User: The target is a DUF6455 domain-containing protein from Jannaschia.

Target sequence: MSRPHPMGDTRTHLMLFRTMAAQTGADTLRAFEEGTLDADGWVDAVERCRDCRWVEGCQRFLARPAEGRKAVPQDCANADLLREIVLPG

Starting minibinder: PADIREYIRKIKDLLESRGGSSEDTQFALHFVLVIYRRIKRVARDRRLSRAEKRRRAKALVEELTPRIAELADIDPDELEVEELLAIVEALL

Folding the sequences together gives this model.
Amino acid sequence: MSRPHPMGDTRTHLMLFRTMAAQTGADTLRAFEEGTLDADGWVDAVERCRDCRWVEGCQRFLARPAEGRKAVPQDCANADLLREIVLPG
Amino acid sequence: PADIREYIRKIKDLLESRGGSSEDTQFALHFVLVIYRRIKRVARDRRLSRAEKRRRAKALVEELTPRIAELADIDPDELEVEELLAIVEALL
Repeated sequence: MSRPHPMGDTRTHLMLFRTMAAQTGADTLRAFEEGTLDADGWVDAVERCRDCRWVEGCQRFLARPAEGRKAVPQDCANADLLREIVLPG
Repeated sequence: PADIREYIRKIKDLLESRGGSSEDTQFALHFVLVIYRRIKRVARDRRLSRAEKRRRAKALVEELTPRIAELADIDPDELEVEELLAIVEALL
């Protein structure tokens, strides 16, 4: 039986989401200021992260050393959002 | 233009100027956006009169602002609640 999936802790997932955005080059605050990410989008992104079933994979991805920004991982619950935000380069 | 984006920028700058941790700042900004989203839901509820929308939106701001201040370890007066209320009023 799959384990129950309670919503993850908000503080923990805020930091996971922030770290994922930083490592992939997705400047979420700038996207918010420019209007490409609105308040609903921001709150929805955190809720998606809190509902994520790939948390251990996310933590391993974030722990991996890299010499630049990482590609947005497809398994991230916010992968589509982060790819939309990522700056060219 | 609605100024929740400007308000978020002001609050971010305030919290960082007070030496708040990046984690506490992010949590506070998220919580402000949660309040704002709840108020948008109130504003869109066709069952509520305009006066009732205003009462509920004001109650949300007044109830939750002290929690933001506590999380960020600042004086609640520094959250510029009047500006947030003006943004809220514009939604109604």

All structures and binding effects here come from computation rather than measurement.

What happens if the binder changes aspartate 24 to leucine, phenylalanine 27 to tyrosine and leucine 33 to phenylalanine?

Reply: Predicted binding is greatly reduced. Position 24 loses its salt bridge to target Arg11, while Tyr27 and Phe33 keep their predecessors' partners. The larger Phe33 may fit poorly against target Phe32, Ala39 and Trp42, but no substitution is isolated.

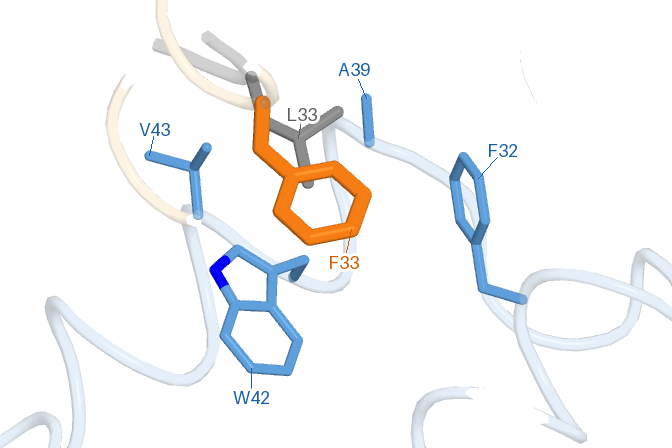
Leucine 33 to phenylalanine beside target Phe32, Ala39 and Trp42, with the old side chain gray, the new one orange and target residues blue. Here and below, any dashes link polar atoms that lie close in one sampled model; some don't hold up in repeat predictions, and the text doesn't count them.

User: What about isoleucine 4 to proline and arginine 37 to asparagine?

Reply: This variant is far less likely to bind, by the model, and has no reliable pose. Binder Arg37 forms salt bridges with target Asp40, Asp44 and Glu47, which short, neutral asparagine cannot replace. Proline could also disturb the first helix.

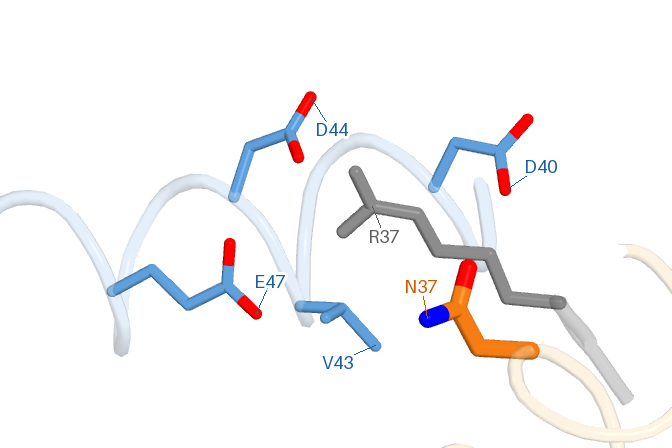
Arginine 37 to asparagine near target Asp40, Asp44 and Glu47.

User: And serine 22 to aspartate, leucine 33 to tyrosine and valine 34 to tyrosine?

Reply: Predicted binding falls sharply, leaving the complex uncertain. In the parent sequence, Ser22 hydrogen-bonds to target Arg18, Leu33 rests against target Phe32, Ala39 and Trp42, and Val34 meets target Val43. The tyrosines may crowd this hydrophobic surface.

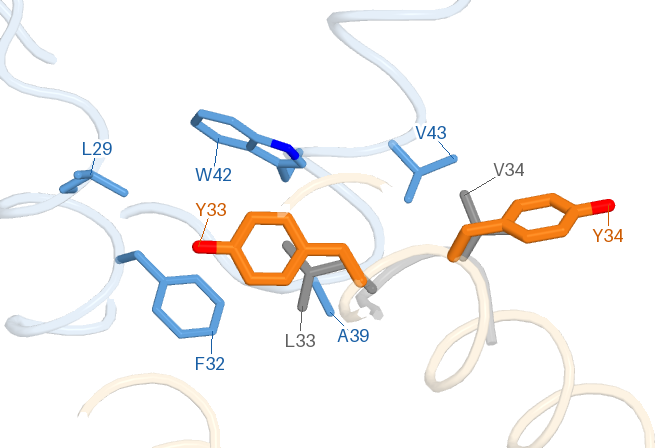
Leucine 33 to tyrosine and valine 34 to tyrosine near target Phe32, Trp42 and Val43.

User: How about isoleucine 4 to valine, lysine 12 to leucine and tyrosine 36 to histidine?

Reply: Binding is predicted to be much weaker, with no dependable placement. Binder Ile4 originally grazes target Phe32, Lys12 lies against target Leu29, and Tyr36 covers target Ala39. Shorter side chains might leave these contacts incomplete.

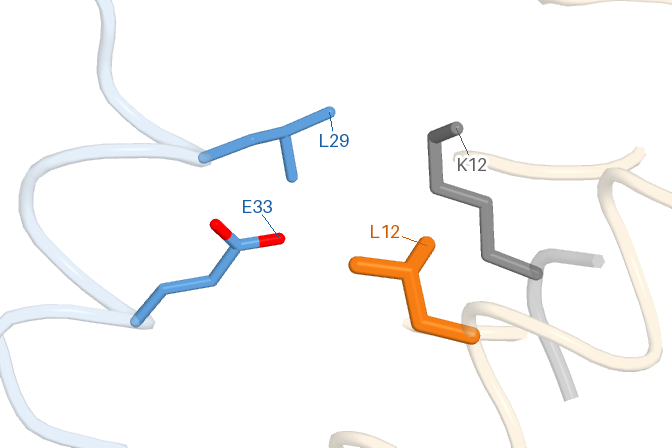
Lysine 12 to leucine near target Leu29 and Glu33.

User: What of arginine 9 to tyrosine, lysine 12 to phenylalanine and arginine 44 to glycine?

Reply: The model makes binding far less likely and cannot settle on a pose. Binder Arg9 and Arg44 only brush target Glu33 and Asp40, but removing them and Lys12 may weaken attraction to this acidic face. Glycine can also loosen a helix.

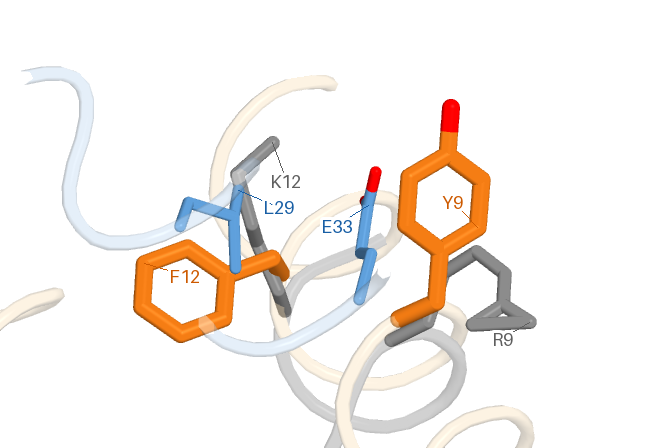
Arginine 9 to tyrosine and lysine 12 to phenylalanine near target Leu29 and Glu33.

User: Suppose we change isoleucine 4 to serine and arginine 9 to lysine?

Reply: Predicted binding drops steeply, and the pose is unreliable. The original residues make only glancing contact with target Phe32 and Glu33, and lysine preserves the charge, so the contacts do not explain a loss this large.

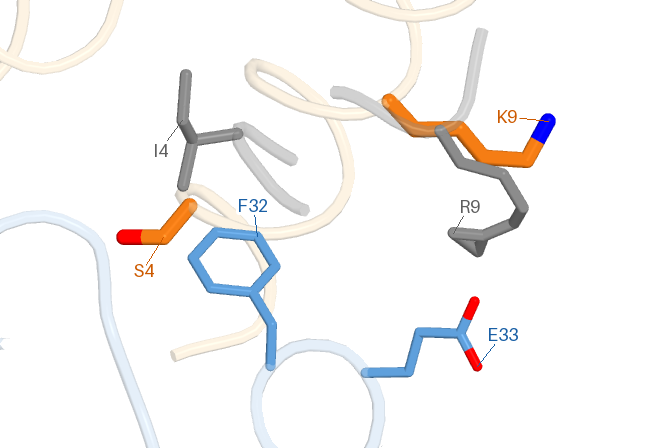
Arginine 9 to lysine and isoleucine 4 to serine near target Phe32 and Glu33.

User: What do histidine 30 to phenylalanine and leucine 84 to phenylalanine do?

Reply: They reduce predicted binding. Phe30 keeps histidine's contacts with target Leu14 and Val46 and adds target Thr10 and Val43, while binder Arg9 gains a salt bridge to target Glu33. Those gains do not explain the decline. Position 84 has no lasting target contact, so any effect there is probably indirect.

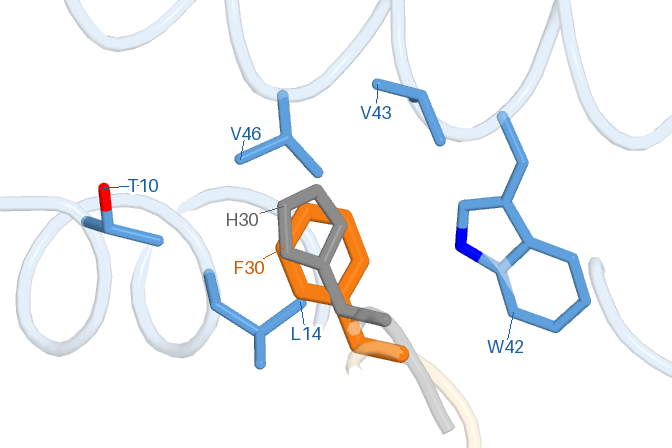
Histidine 30 to phenylalanine among target Thr10, Leu14, Val43 and Val46.

User: And lysine 12 to asparagine, phenylalanine 27 to tyrosine and tyrosine 36 to leucine?

Reply: Predicted binding is heavily reduced. Tyr27 adds target Thr10 to its contacts with Arg11 and Leu14, but Asn12 leaves target Leu29 and Leu36 scarcely reaches target Ala39. The lost packing may outweigh the gain.

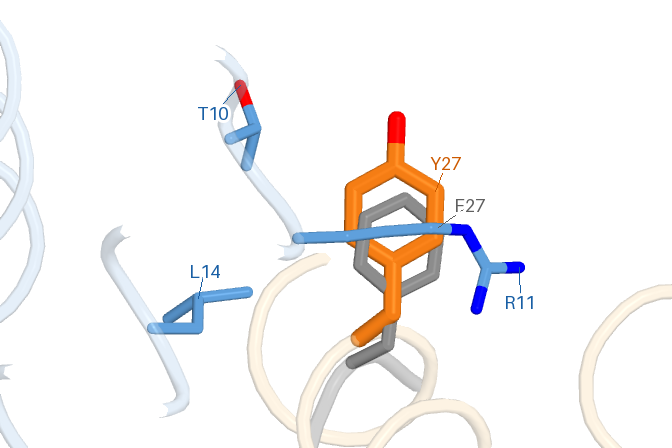
Phenylalanine 27 to tyrosine beside target Thr10, Arg11 and Leu14.

User: What about serine 22 to alanine and aspartate 24 to leucine?

Reply: Predicted binding is essentially unchanged, and the parent sequence stays. The hydrogen bond to target Arg18 and the salt bridge to target Arg11 both disappear, so they seem dispensable here. The first variant's loss therefore more likely involves position 27 or 33.

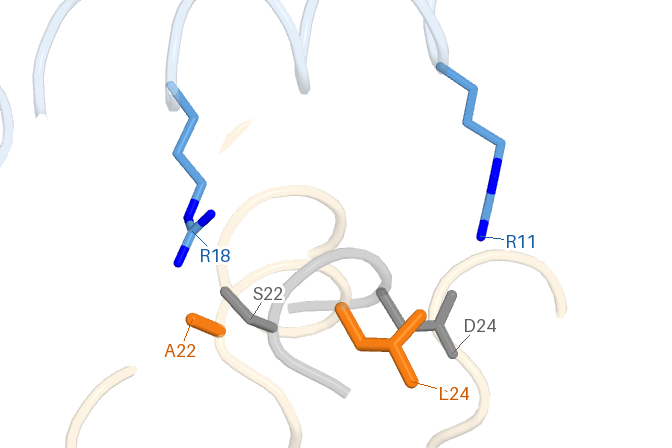
Serine 22 to alanine and aspartate 24 to leucine near target Arg11 and Arg18.

User: How do glutamine 26 to aspartate, phenylalanine 27 to tryptophan and glutamate 80 to phenylalanine fare?

Reply: Predicted binding is improved, and all three enter the parent sequence. Where glutamine simply lay against target Arg18, Asp26 adds a salt bridge and touches target Leu14, although binder Ser22 loses its hydrogen bond. The broader Trp27 ring reaches target Thr10 as well as Arg11 and Leu14. Phe80, in a loop, makes no steady target contact. Charge pairing and wider packing may both help.

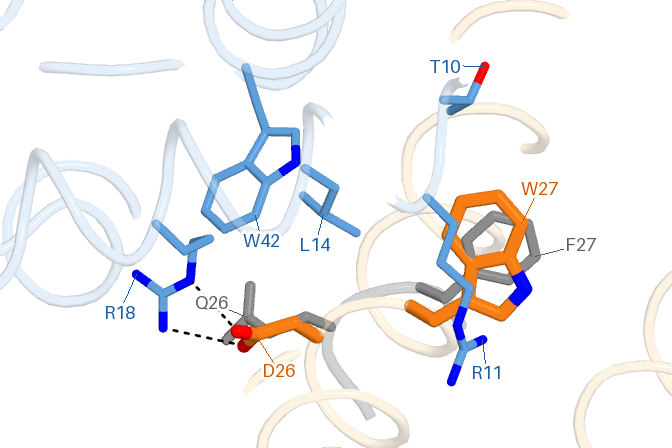
Phenylalanine 27 to tryptophan and glutamine 26 to aspartate near target Thr10, Arg11, Leu14 and Arg18.

User: What if that binder changes leucine 14 to valine, histidine 30 to phenylalanine and arginine 37 to histidine?

Reply: It becomes much less likely to bind, by the model, with no trustworthy pose. Histidine is shorter than Arg37 and mostly neutral, so it probably serves the target's acidic cluster poorly. Phe30 also cannot make the hydrogen bond to target Trp42 that His30 now forms. Binder Leu14 lies outside the interface.

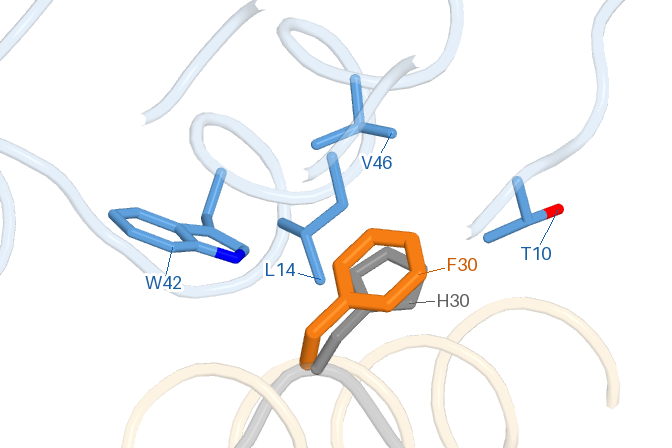
Histidine 30 to phenylalanine near target Leu14, Trp42 and Val46.

User: And histidine 30 to phenylalanine with isoleucine 35 to threonine?

Reply: This pair improves predicted binding and joins the parent sequence. Phe30 gives up the hydrogen bond to target Trp42 but contacts target Thr10, Leu14, Val43 and Val46, a largely nonpolar patch. Binder Ser22 regains its bond to target Arg18, and Thr35 makes no steady target contact. Since Phe30 also appears in two weaker variants, any benefit seems to depend on the accompanying residues.

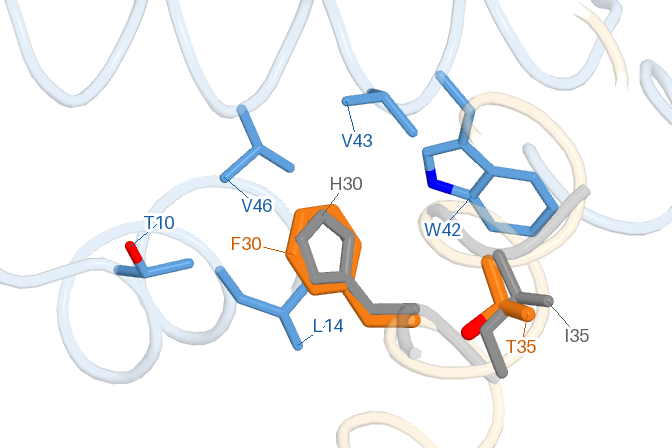
Histidine 30 to phenylalanine and isoleucine 35 to threonine, with target Thr10, Leu14, Val43 and Val46.

User: What about leucine 33 to glycine and lysine 40 to tyrosine?

Reply: Predicted binding suffers a large loss, and the placement is uncertain. Glycine removes the side chain that meets target Phe32, Ala39 and Trp42, and tyrosine cannot replace the salt bridge to target Asp40. Either could matter.

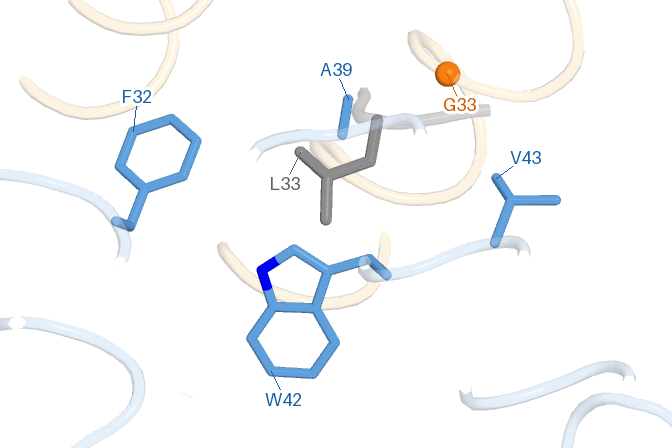
Leucine 33 to glycine beside target Phe32, Ala39 and Trp42.

User: How about arginine 9 to tyrosine and tyrosine 36 to methionine?

Reply: The variant is far less likely to bind, by the model. In this parent sequence, Arg9 touches target Leu29 and forms a salt bridge with target Glu33, whereas Tyr9 merely rests against Glu33. Met36 loses target Ala39. Binder Arg5 gains a hydrogen bond to the Glu33 backbone, but binder Lys12 and Val34 lose their packing, suggesting a wider loosening.

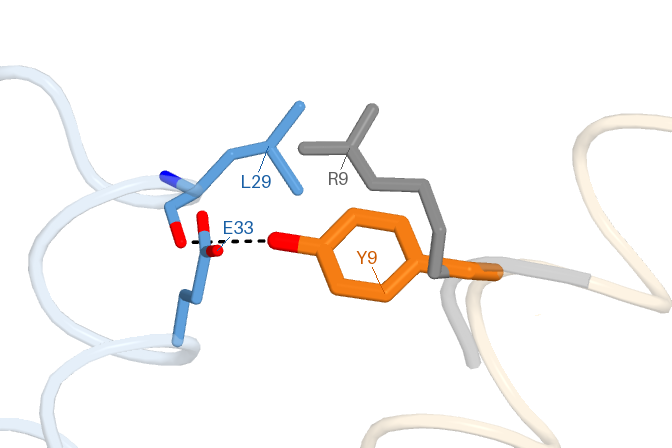
Arginine 9 to tyrosine near target Leu29 and Glu33.

User: And arginine 37 to histidine, valine 81 to alanine and valine 88 to alanine?

Reply: Predicted binding is severely reduced, with no convincing pose. Neither valine has a steady target contact, though trimming them could affect the fold. Losing the Arg37 salt bridges is the more direct explanation.

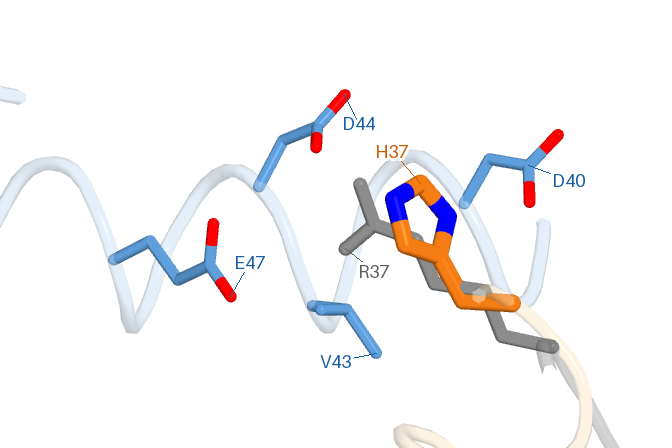
Arginine 37 to histidine facing target Asp40, Asp44 and Glu47.

User: What if arginine 37 to histidine comes with leucine 29 to alanine?

Reply: Binding is again predicted to be far weaker, and the complex is unresolved. Binder Leu29 makes no lasting target contact. The same result with different companions points toward losing Arg37, although that substitution is not tested alone.

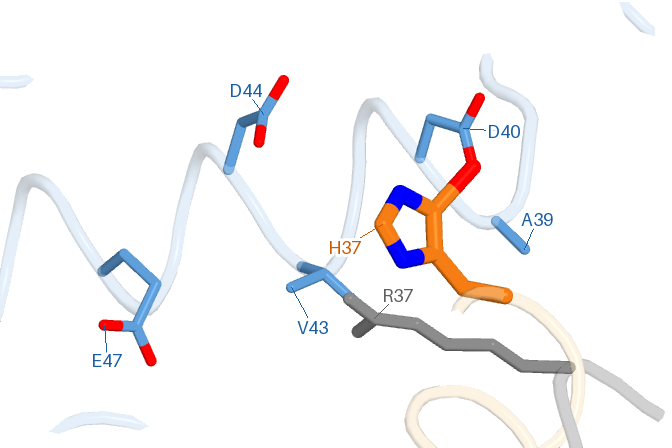
Arginine 37 to histidine near target Asp40, Val43, Asp44 and Glu47.

User: What do aspartate 26 to glycine and lysine 40 to tyrosine do?

Reply: They greatly reduce predicted binding. Gly26 loses the salt bridge to target Arg18 and hardly touches it, while Tyr40 loses contact with target Asp40. Charge pairing at either end of the helix may matter, as may the flexibility glycine adds.

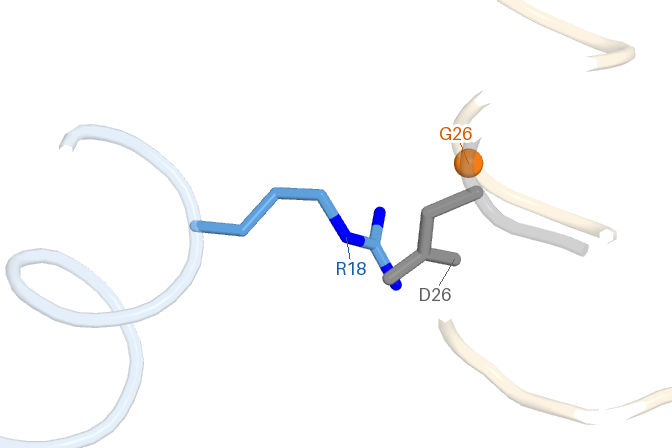
Aspartate 26 to glycine beside target Arg18.

User: What about arginine 5 to asparagine, tryptophan 27 to histidine and leucine 71 to tryptophan?

Reply: By the model, binding is much less likely, and no reliable pose emerges. Binder Arg5 lay along target Phe32 and Glu33, and Trp27 covered target Thr10, Arg11 and Leu14. Smaller replacements probably cover less, while Trp71 adds bulk where leucine only skimmed target Arg11.

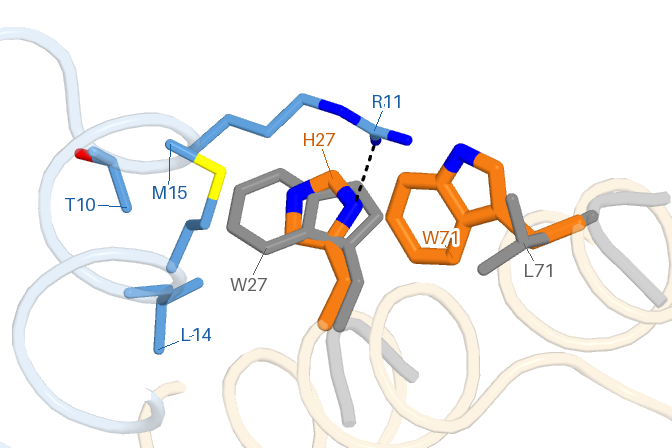
Tryptophan 27 to histidine and leucine 71 to tryptophan near target Thr10, Arg11 and Leu14.

User: And tryptophan 27 to phenylalanine with arginine 37 to histidine?

Reply: Predicted binding is sharply reduced. Phe27 keeps target Arg11 and Leu14 but loses Thr10. His37 manages only a hydrogen bond to target Asp40, in place of arginine's salt bridges and its packing against Val43. This supports the inference that position 37 needs both reach and charge.

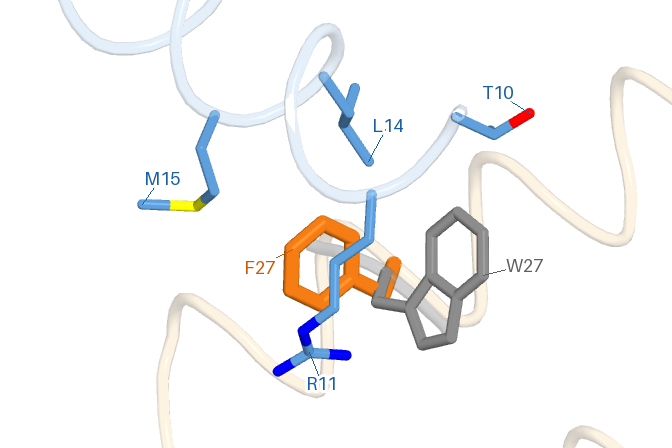
Tryptophan 27 to phenylalanine beside target Thr10, Arg11 and Leu14.

User: Which design is best overall, and what does this target want?

Reply: The best carries Asp26, Trp27, Phe30, Thr35 and Phe80. Its predicted binding is improved over the start, and its interface is modelled with confidence.

Final sequence: PADIREYIRKIKDLLESRGGSSEDTDWALFFVLVTYRRIKRVARDRRLSRAEKRRRAKALVEELTPRIAELADIDPDELFVEELLAIVEALL

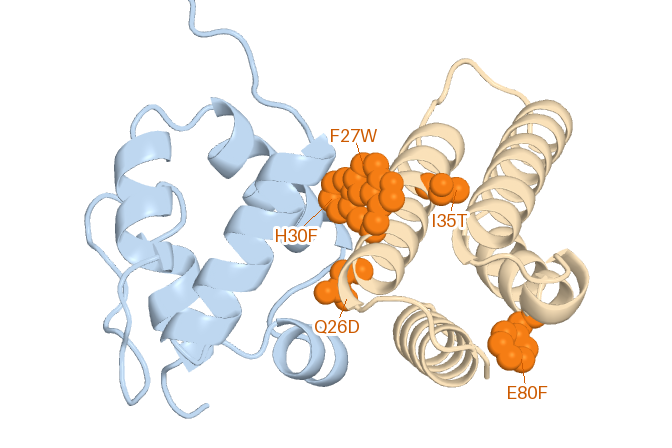
The final complex, with the target pale blue, the binder pale orange and side chains that differ from the start as orange spheres.

The predictions favor a second binder helix with a hydrophobic middle and complementary charges on either side. At one end, acidic Asp26 pairs with target Arg18, and the broad Trp27 ring covers target Thr10, Arg11 and Leu14. In the middle, Phe30 meets target Leu14, Val43 and Val46, though its value depends on context. Medium-sized Leu33 fits against target Phe32 and Trp42, Val34 meets target Val43, and aromatic Tyr36 covers target Ala39. At the other end, long, positive Arg37 engages target Asp40, Asp44 and Glu47, with Lys40 also pairing with Asp40.

On the first helix, the predictions favor keeping hydrophobic Ile4 and Ile8 against target Phe32, and long, basic Arg5, Arg9 and Lys12 around target Leu29 and Glu33. The polar contacts of binder Ser22 and Asp24 appear optional.

Because the substitutions come in groups, each preference is an inference. The predictions argue most consistently against a short or neutral residue at binder position 37, and also against an aromatic or glycine at 33, replacing Tyr36, or removing the positive charges that face the target's acidic surface.